# A nanobody at the surface of an Alistipes transporter ATPase

Our starting design was a nanobody of 125 residues, modelled with all three CDR loops against its target, the ATPase component of an ABC-type branched-chain amino acid transport system from Alistipes. Every structure and every effect on binding here was a computational prediction, and none was measured.

The target sequence: MPPAEKHILEIDSAELAFGERRILSGVYLLVETGGVTAVLGRNGCGKSCLMKILSGSLKAGFCSMRIDGKWHRRFTEKEIRYLPQHPFIPGWLRLERALGDFGLQREDLERWFPEFISLRGTRIGELSGGEQRILECFIILRSPARFILLDEPFSQIAPLHVATLQTLIRQEKATKGILLTDHMYRHVTGIADRLYVMADGQAYPCENDEDLVRRGYLNHL

The starting nanobody: QVQLQESGGGLVQPGGSLRLSCAASGMTFHNYMMSWVRQAPGEGREWVSYINYNGDRTYYADSVKGRFTIARDNVKNTLYLLMDSLKSDDTAVYYCARVNGGRRDYYKEENYDVWGQGTQVTVSS

Modelled complex:
């Protein structure tokens, strides 16, 4: 097979303030196709603001967003798909209809998450919060976009299902670049190819576990 | 800040046509299913139509099926409602609305988390 073509998504010099409160102070990060970039940080550190800027939901005070060095004001659905923290799939759709509306088949979901076999015919609004989150993560991860942005994808999800999603993320990165946010290191260990820690309005690259201690994210290795 | 802004309403005679537009900003437009909802004078809000994220699936209330067409342009971040064969019963304020995920009934107001200001359509006979 020919090697997958490499593409790079960058956000550079991102600035954001709400009145006197500065949220982002010159943030830079990159996402490569074939890899997973994870952004760690405590709640309120700007992770969601960064994701919203990249997805076009929030306007930065200043930033440069680029794919392969070319500037973009915003991205199309072929360039990015975004998993927000809130549910986005209408609750009145039956499960099969929702998957079909996103070009997916029920059997693919059931292969990854067999508990959905007993949920055939169920409306999305009748699913538990964790089941809805699993479904939305699955739909976004399987999207035919070049880059996938996941805002806290593991929230409300039981540990066994987190492991399944991590396996799916590792599989899907073969054809896409994946950016995800989390506040828990254990969720991203073993899947992140590139790691940043957000603190003080900046994103610091972490090349080893010692960087996590240096930035105050961990007390010790 | 998410904004939806409708335009294209007006006064028409029965049997006439109108094209409504809704410009979206401050959101990842292609992430969301979108609806048109209308409110006739003295009545509650009535769901009219919705469209999936990329526009290849559309759904209509029985009262408008065959006469109205919903469409979207994800490059321009715009939602449309093409209204043909208008009747006096179609007189209403028409709203563009973003579907609030996880909700069960698409005809209830709480199922939408962002609303436009509305545009008036009047069909006089």
């Amino acid at each position: 097979m020919p090697p997958a073509e490499k593409h790079i998504l960058e956000i550079d010099s991102a600035e954001l303030a709400f009145g006197e409160r500065r949220i982002l102070s010159g943030v830079y990060l990159l996402v490569e196709t074939g890899g997973v970039t994870a952004v760690l940080g405590r709640n309120g550190c700007g992770k969601s603001c960064l994701m919203k800027i990249l997805s076009g939901s929030l306007k930065a005070g200043f930033c440069s967003m680029r794919i392969d060095g070319k500037w973009h004001r915003r991205f199309t659905e072929k360039e990015i798909r975004y998993l927000p923290q809130h549910p986005f799939i209408p609750g009145w759709l039956r499960l099969e209809r929702a998957l079909g509306d996103f070009g997916l088949q029920r059997e693919d979901l059931e292969r990854w998450f067999p508990e959905f076999i007993s949920l055939r015919g169920t409306r999305i609004g009748e699913l538990s919060g964790g089941e809805q989150r699993i479904l939305e993560c699955f739909i976004i991860l399987r999207s035919p976009a070049r880059f996938i942005l996941l805002d806290e994808p593991f929230s409300q999800i039981a540990p066994l299902h987190v492991a399944t999603l991590q396996t799916l993320i590792r599989q899907e990165k073969a054809t896409k670049g994946i950016l995800l946010t989390d506040h828990m290191y254990r969720h991203v260990t073993g899947i992140a190819d590139r790691l940043y820690v957000m603190a003080d309005g900046q994103a610091y690259p972490c090349e080893n576990d010692e960087d996590l201690v240096r930035r105050g994210y961990l007390n010790h290795l | 800040q998410v904004q939806l802004q409708e335009s294209g309403g007006g006064l028409v005679q029965p049997g006439g046509s109108l094209r409504l537009s809704c410009a979206a900003s401050g959101m990842t437009f292609h992430n969301y299913m979108m609806s048109w909802v209308r409110q006739a004078p003295g009545e509650g809000r009535e769901w009219v139509s919705y469209i999936n994220y990329n526009g290849d699936r559309t759904y209509y209330a029985d009262s408008v099926k065959g006469r109205f067409t919903i469409a979207r342009d994800n490059v321009k971040n715009t939602l449309y409602l093409l209204m043909d064969s208008l009747k006096s019963d179609d007189t209403a304020v028409y709203y563009c609305a973003r579907v609030n995920g996880g909700r069960r009934d698409y005809y209830k107001e709480e199922n939408y988390d962002v609303w436009g200001q509305g545009t008036q359509v009047t069909v006089s006979s």

Let me walk you around the interface, numbering sequentially along each chain, without an antibody scheme. CDR1 lay against the target's S55, E77, Y82 and F88. CDR2 reached its W92 and the helical residues R97, D101 and F102. CDR3 followed the target loop from P87 to W92, hydrogen-bonding backbone to backbone. Each design was made from, and compared with, the best so far, which I'll call the template.

## The W92 loop and its surroundings

We began with Y59Q and V99L. The binder's Y59, in CDR2, had rested against target R97, and V99, in CDR3, against target P90 and W92. With these replacements introduced, predicted affinity fell. No reliable pose emerged, so losing the aromatic ring and crowding the loop with leucine were only possible explanations.

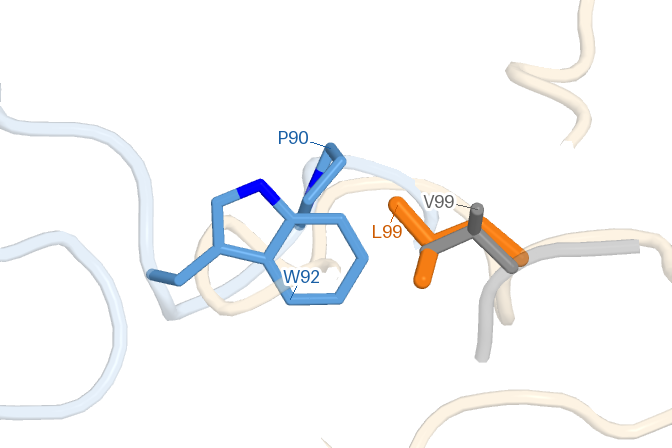
V99L laid onto the template's pose near target P90 and W92, with the old side chain gray, the new one orange and target residues blue. The close-ups each come from a single predicted structure, whose polar contacts are dashed; some don't hold up in repeat predictions, and the text doesn't count them.

The next design combined H30R, R104P and N111S. In CDR1, H30 had touched target E77. In CDR3, R104 had contacted target G125 and bonded to the backbone of W92, a residue N111 only grazed. The predicted result for binding was a loss relative to the template. The complex could not be placed with confidence, but proline lacks an amide hydrogen and restricts the chain, so it may have disturbed the backbone pairing.

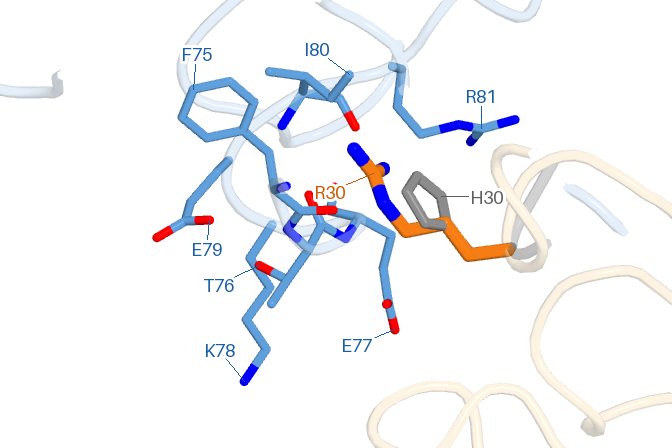
H30R laid onto the template's pose, beside target residues F75 through R81.

Then came G26I and R103G. The binder's G26, in CDR1, had brushed target G56 and S57, while R103, in CDR3, had made backbone hydrogen bonds with target G91 and W92. The prediction suggested that this pair might make the binder far more potent, and it became the template. I26 now lay against target L58, neighboring M27 gained a backbone bond to target G56, and G103 kept the loop pairing, although binder M33 and N52 lost contacts with target D101. Added hydrophobic surface, less bulk at 103, or both could have helped.

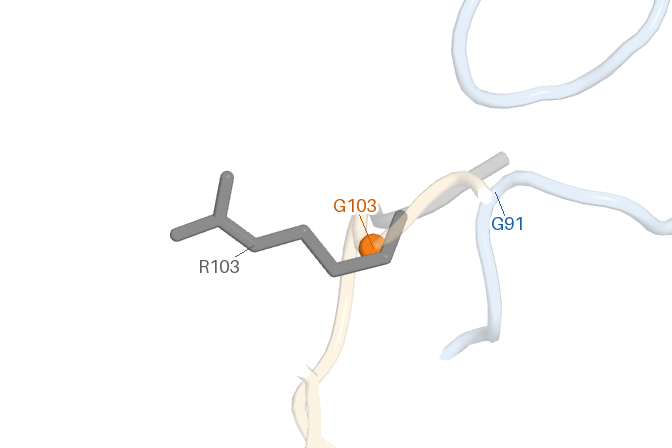
R103G beside target G91.

## Around D101, P87 and E77

Now consider Y50F, N52D and G101E. In CDR2, Y50 had leaned on and hydrogen-bonded to target W92, and N52 had lightly touched target D101. The binder's own G101, in CDR3, had bonded to the backbone of target P87. The computed effect on the binder's hold? Much looser. There was no dependable pose to inspect. Aspartate may have been repelled by target D101, or glutamate may not have fitted where glycine had.

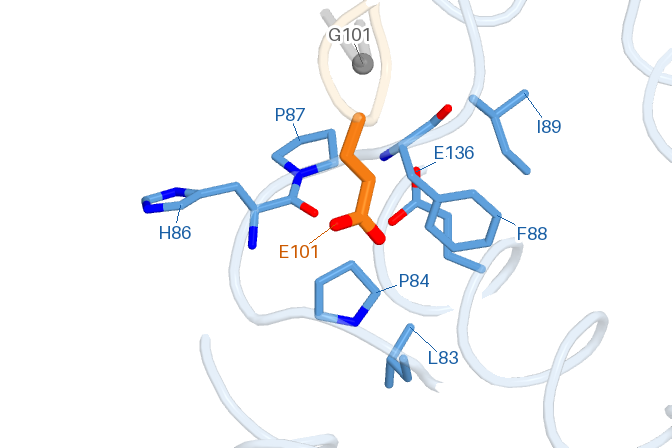
G101E laid onto the template's pose, among target residues including H86, P87, F88 and E136.

M27F and H30K both lay in CDR1. M27 had bonded to target G56 through its backbone, and H30 had sat against target E77 and R81 while hydrogen-bonding to the backbone of I80. With these introduced, predicted affinity dropped sharply, and the binding mode was uncertain. Lysine might seem a natural partner for E77, but the positive R81 was also close. The rigid phenylalanine could equally have distorted CDR1.

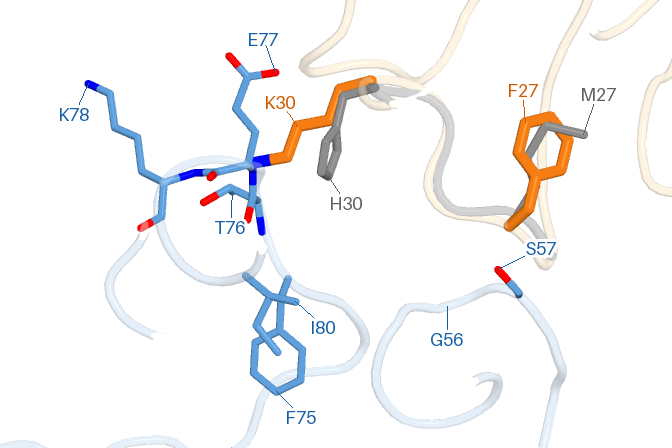
H30K and M27F laid onto the template's pose, near target residues including G56, S57, E77 and I80.

Another design paired R57L with G101V. In CDR2, R57 had formed a salt bridge with target D101 while lying against the like-charged R97, and binder G101 had paired with target P87. For binding, the computed result was a large loss, with no trustworthy pose. Leucine could not keep the salt bridge, and branched valine may have strained CDR3, but the two effects could not be separated.

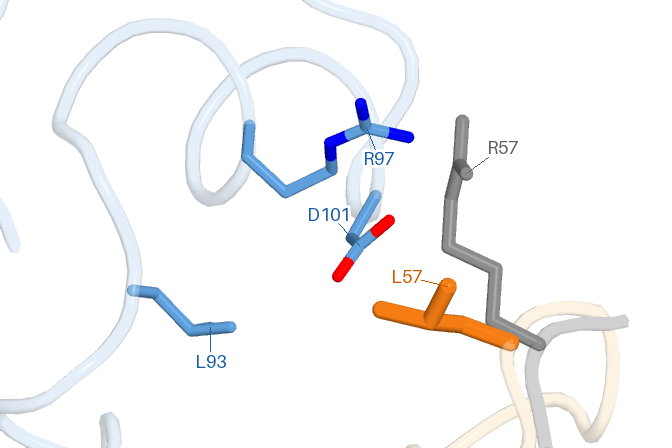
R57L laid onto the template's pose, near target L93, R97 and D101.

## The S55 and Y82 patch

What about T28P with Y50F? In CDR1, T28 had hydrogen-bonded to target S55 and S57 and touched Y82, while binder Y50 had its ring contact and hydrogen bond with target W92. This pair was predicted to leave the binder about equally potent, so the template stayed. P28 rested on target S57, F50 lay against target P90 and W92, and binder M33 picked up target L93 and F102. Apparently both hydroxyl groups were dispensable, or new contacts made up for them.

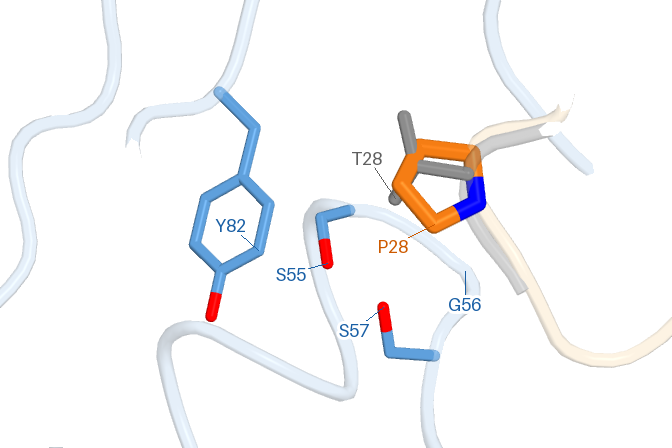
T28P beside target S55, G56, S57 and Y82.

Next were T28V and R104T. The binder's T28 had those same bonds to the target's serines, and R104 had lain against target G125. The modelled hold became tighter, and both replacements entered the template. V28 nestled against target S55 and Y82, T104 only skimmed target W92, and binder H30 lost its bond to target I80. Valine has nearly threonine's shape, with a methyl for the hydroxyl, and may have suited the tyrosine ring better. Removing the long, charged arginine might also have contributed.

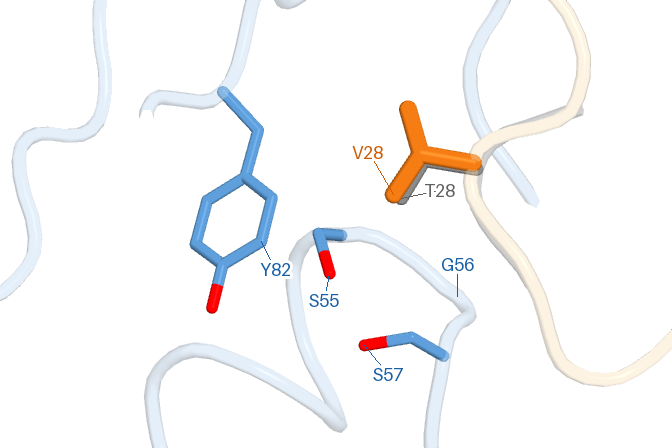
T28V beside target S55, G56, S57 and Y82.

## Along the loop from P87 to W92

That brought us to Y32F and G103N. In CDR1, Y32 had rested on target F88, while binder G103 had paired with the backbone of target G91 and W92. With these introduced, predicted affinity fell steeply. N103 kept the backbone bonds, but the pose shifted: F32 met target Y82 and P84, and binder M27 exchanged its partner G56 for target F75. Either the missing hydroxyl or the added bulk at 103 could have moved the binder.

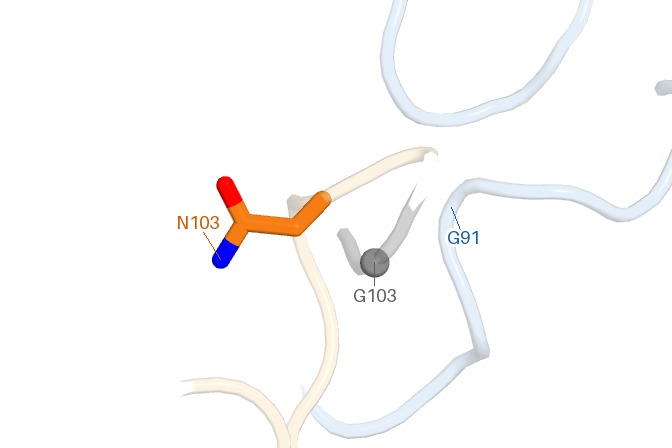
G103N beside target G91.

The following design carried V28L and G101F. The binder's V28 had sat against target S55 and Y82, and G101 by now only brushed target P87, F88 and I89. Binding was predicted to suffer a large loss against the template, and no convincing pose was found. Both replacements added bulk, so crowding was plausible. Glutamate, valine and phenylalanine at 101 had now each accompanied a large loss, though never as the sole replacement.

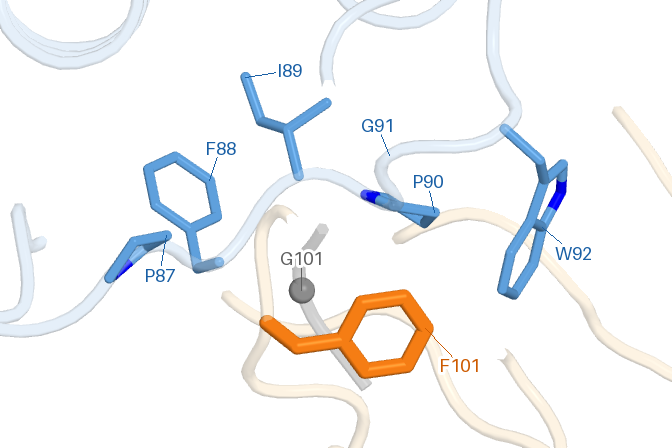
G101F laid onto the template's pose, along target residues P87 through W92.

Take I26T, H30Y and G103Q together. The binder's I26 had touched target S57, H30 had contacted target E77 and R81, and G103 had its backbone pairing. These replacements were expected to render the binder far less potent. T26 made only glancing contact with target G56 and S57, and binder N52 lost a hydrogen bond to target D101. Yet Y30 added contact with target T76 and a bond to the I80 backbone, and Q103 kept the pairing. The contacts did not readily explain so large a drop.

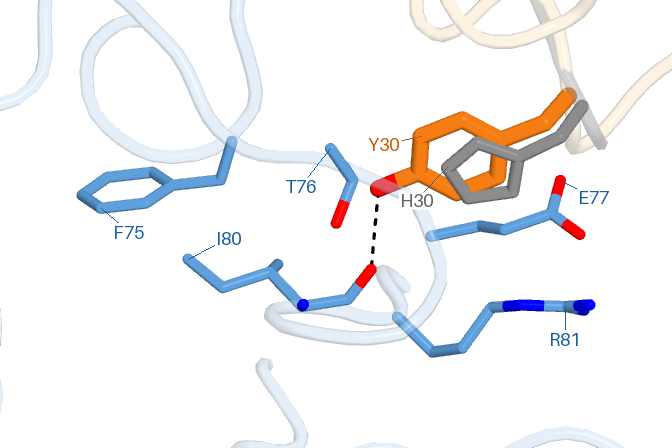
H30Y among target F75, T76, E77, I80 and R81.

G103R and Y106D both altered CDR3, where G103 had bonded to target G91 and W92, and Y106 had leaned on that tryptophan. The effect on the predicted hold? Far looser. R103 only grazed target G91, W92 and G125, and D106 found no steady partner. Trading an aromatic neighbor of W92 for a charge was probably costly, and the long arginine may have unsettled the pairing.

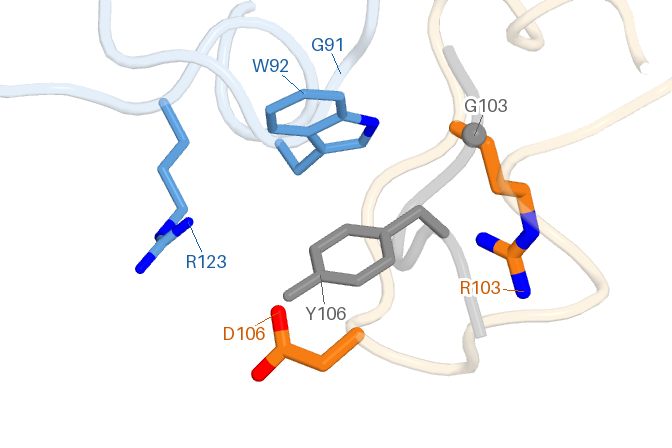
G103R and Y106D near target G91, W92 and R123.

Then we had Y50I, N100A and G103S. In this template, binder Y50 scarcely reached target W92, N100 scarcely reached target P90, and G103 paired with the loop backbone. With the three introduced, predicted affinity rose, and all were carried forward. I50 and binder M33 now pressed against W92, while S103 kept the backbone bonds and added a hydrogen bond to it. A100 remained marginal. A closer fit around the tryptophan seemed the likely reason, though no replacement could take the credit alone.

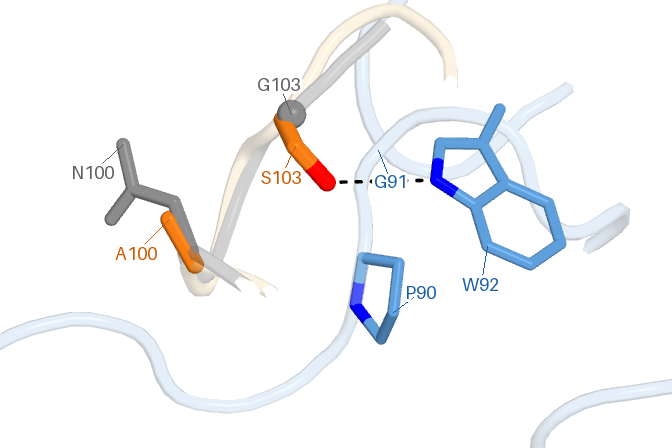
G103S and N100A near target P90, G91 and W92.

V28T, I50Y and S103G each restored an earlier residue. The binder's V28 had touched target S55 and Y82, while I50 and S103 had both engaged target W92. For binding, the prediction was a loss relative to the template. T28 regained bonds to target S55 and S57, and Y50 still contacted W92. However, the serine's extra bond disappeared, as did the contacts of binder M33 with W92 and binder N31 with target F88. The restored polar bonds apparently did not compensate.

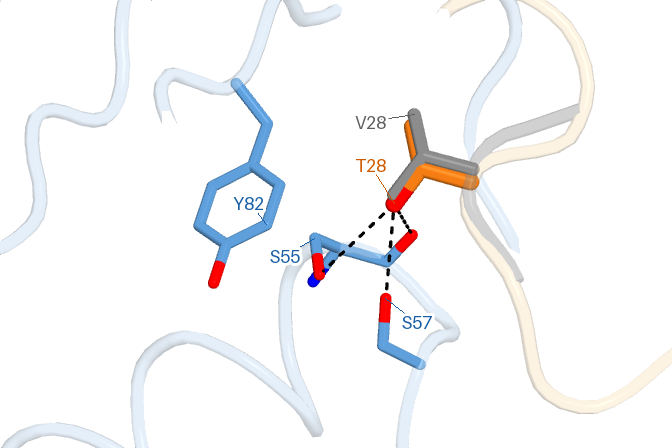
V28T beside target S55, S57 and Y82.

## The interface as a whole

The best design in the series carried G26I, T28V, Y50I, N100A, R103S and R104T relative to the start. It was predicted to bind far better than the starting design, with a confidently modelled interface.

Its sequence: QVQLQESGGGLVQPGGSLRLSCAASIMVFHNYMMSWVRQAPGEGREWVSIINYNGDRTYYADSVKGRFTIARDNVKNTLYLLMDSLKSDDTAVYYCARVAGGSTDYYKEENYDVWGQGTQVTVSS

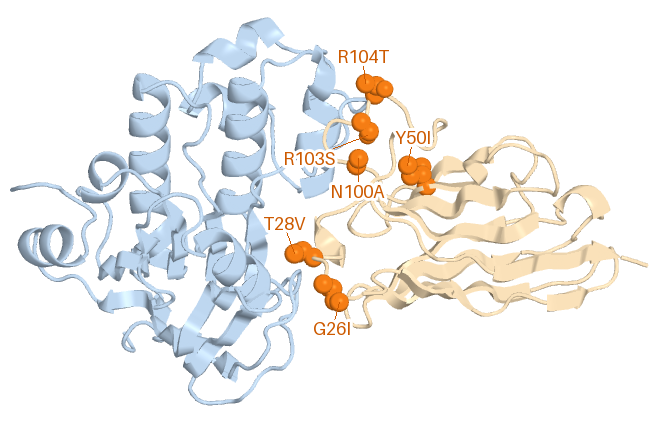
The whole final complex, with the target pale blue, the binder pale orange and side chains that differ from the start as orange spheres.

So what did this target want? Replacements always came in groups, so each preference is an inference. The predictions favored surrounding target W92 with hydrophobic and aromatic side chains, here the binder's M33, I50, V99 and Y106. They favored a CDR3 that paired with the target loop through G102 and S103, keeping glycine at 101 and a small residue, serine or glycine, at 103.

In CDR1, they favored isoleucine at 26, compact nonpolar valine at 28, histidine at 30 against target E77 and R81, and N31 and Y32 against target F88. In CDR2, the best design kept aromatic Y53 on target F102 and positive R57 paired with target D101.

The predictions argued against larger side chains at binder positions 101 and 103, proline at 104, aspartate at 106, and arginine, lysine or tyrosine at 30. Above all, they favored small residues where the backbones met and close nonpolar contact around the target's tryptophan.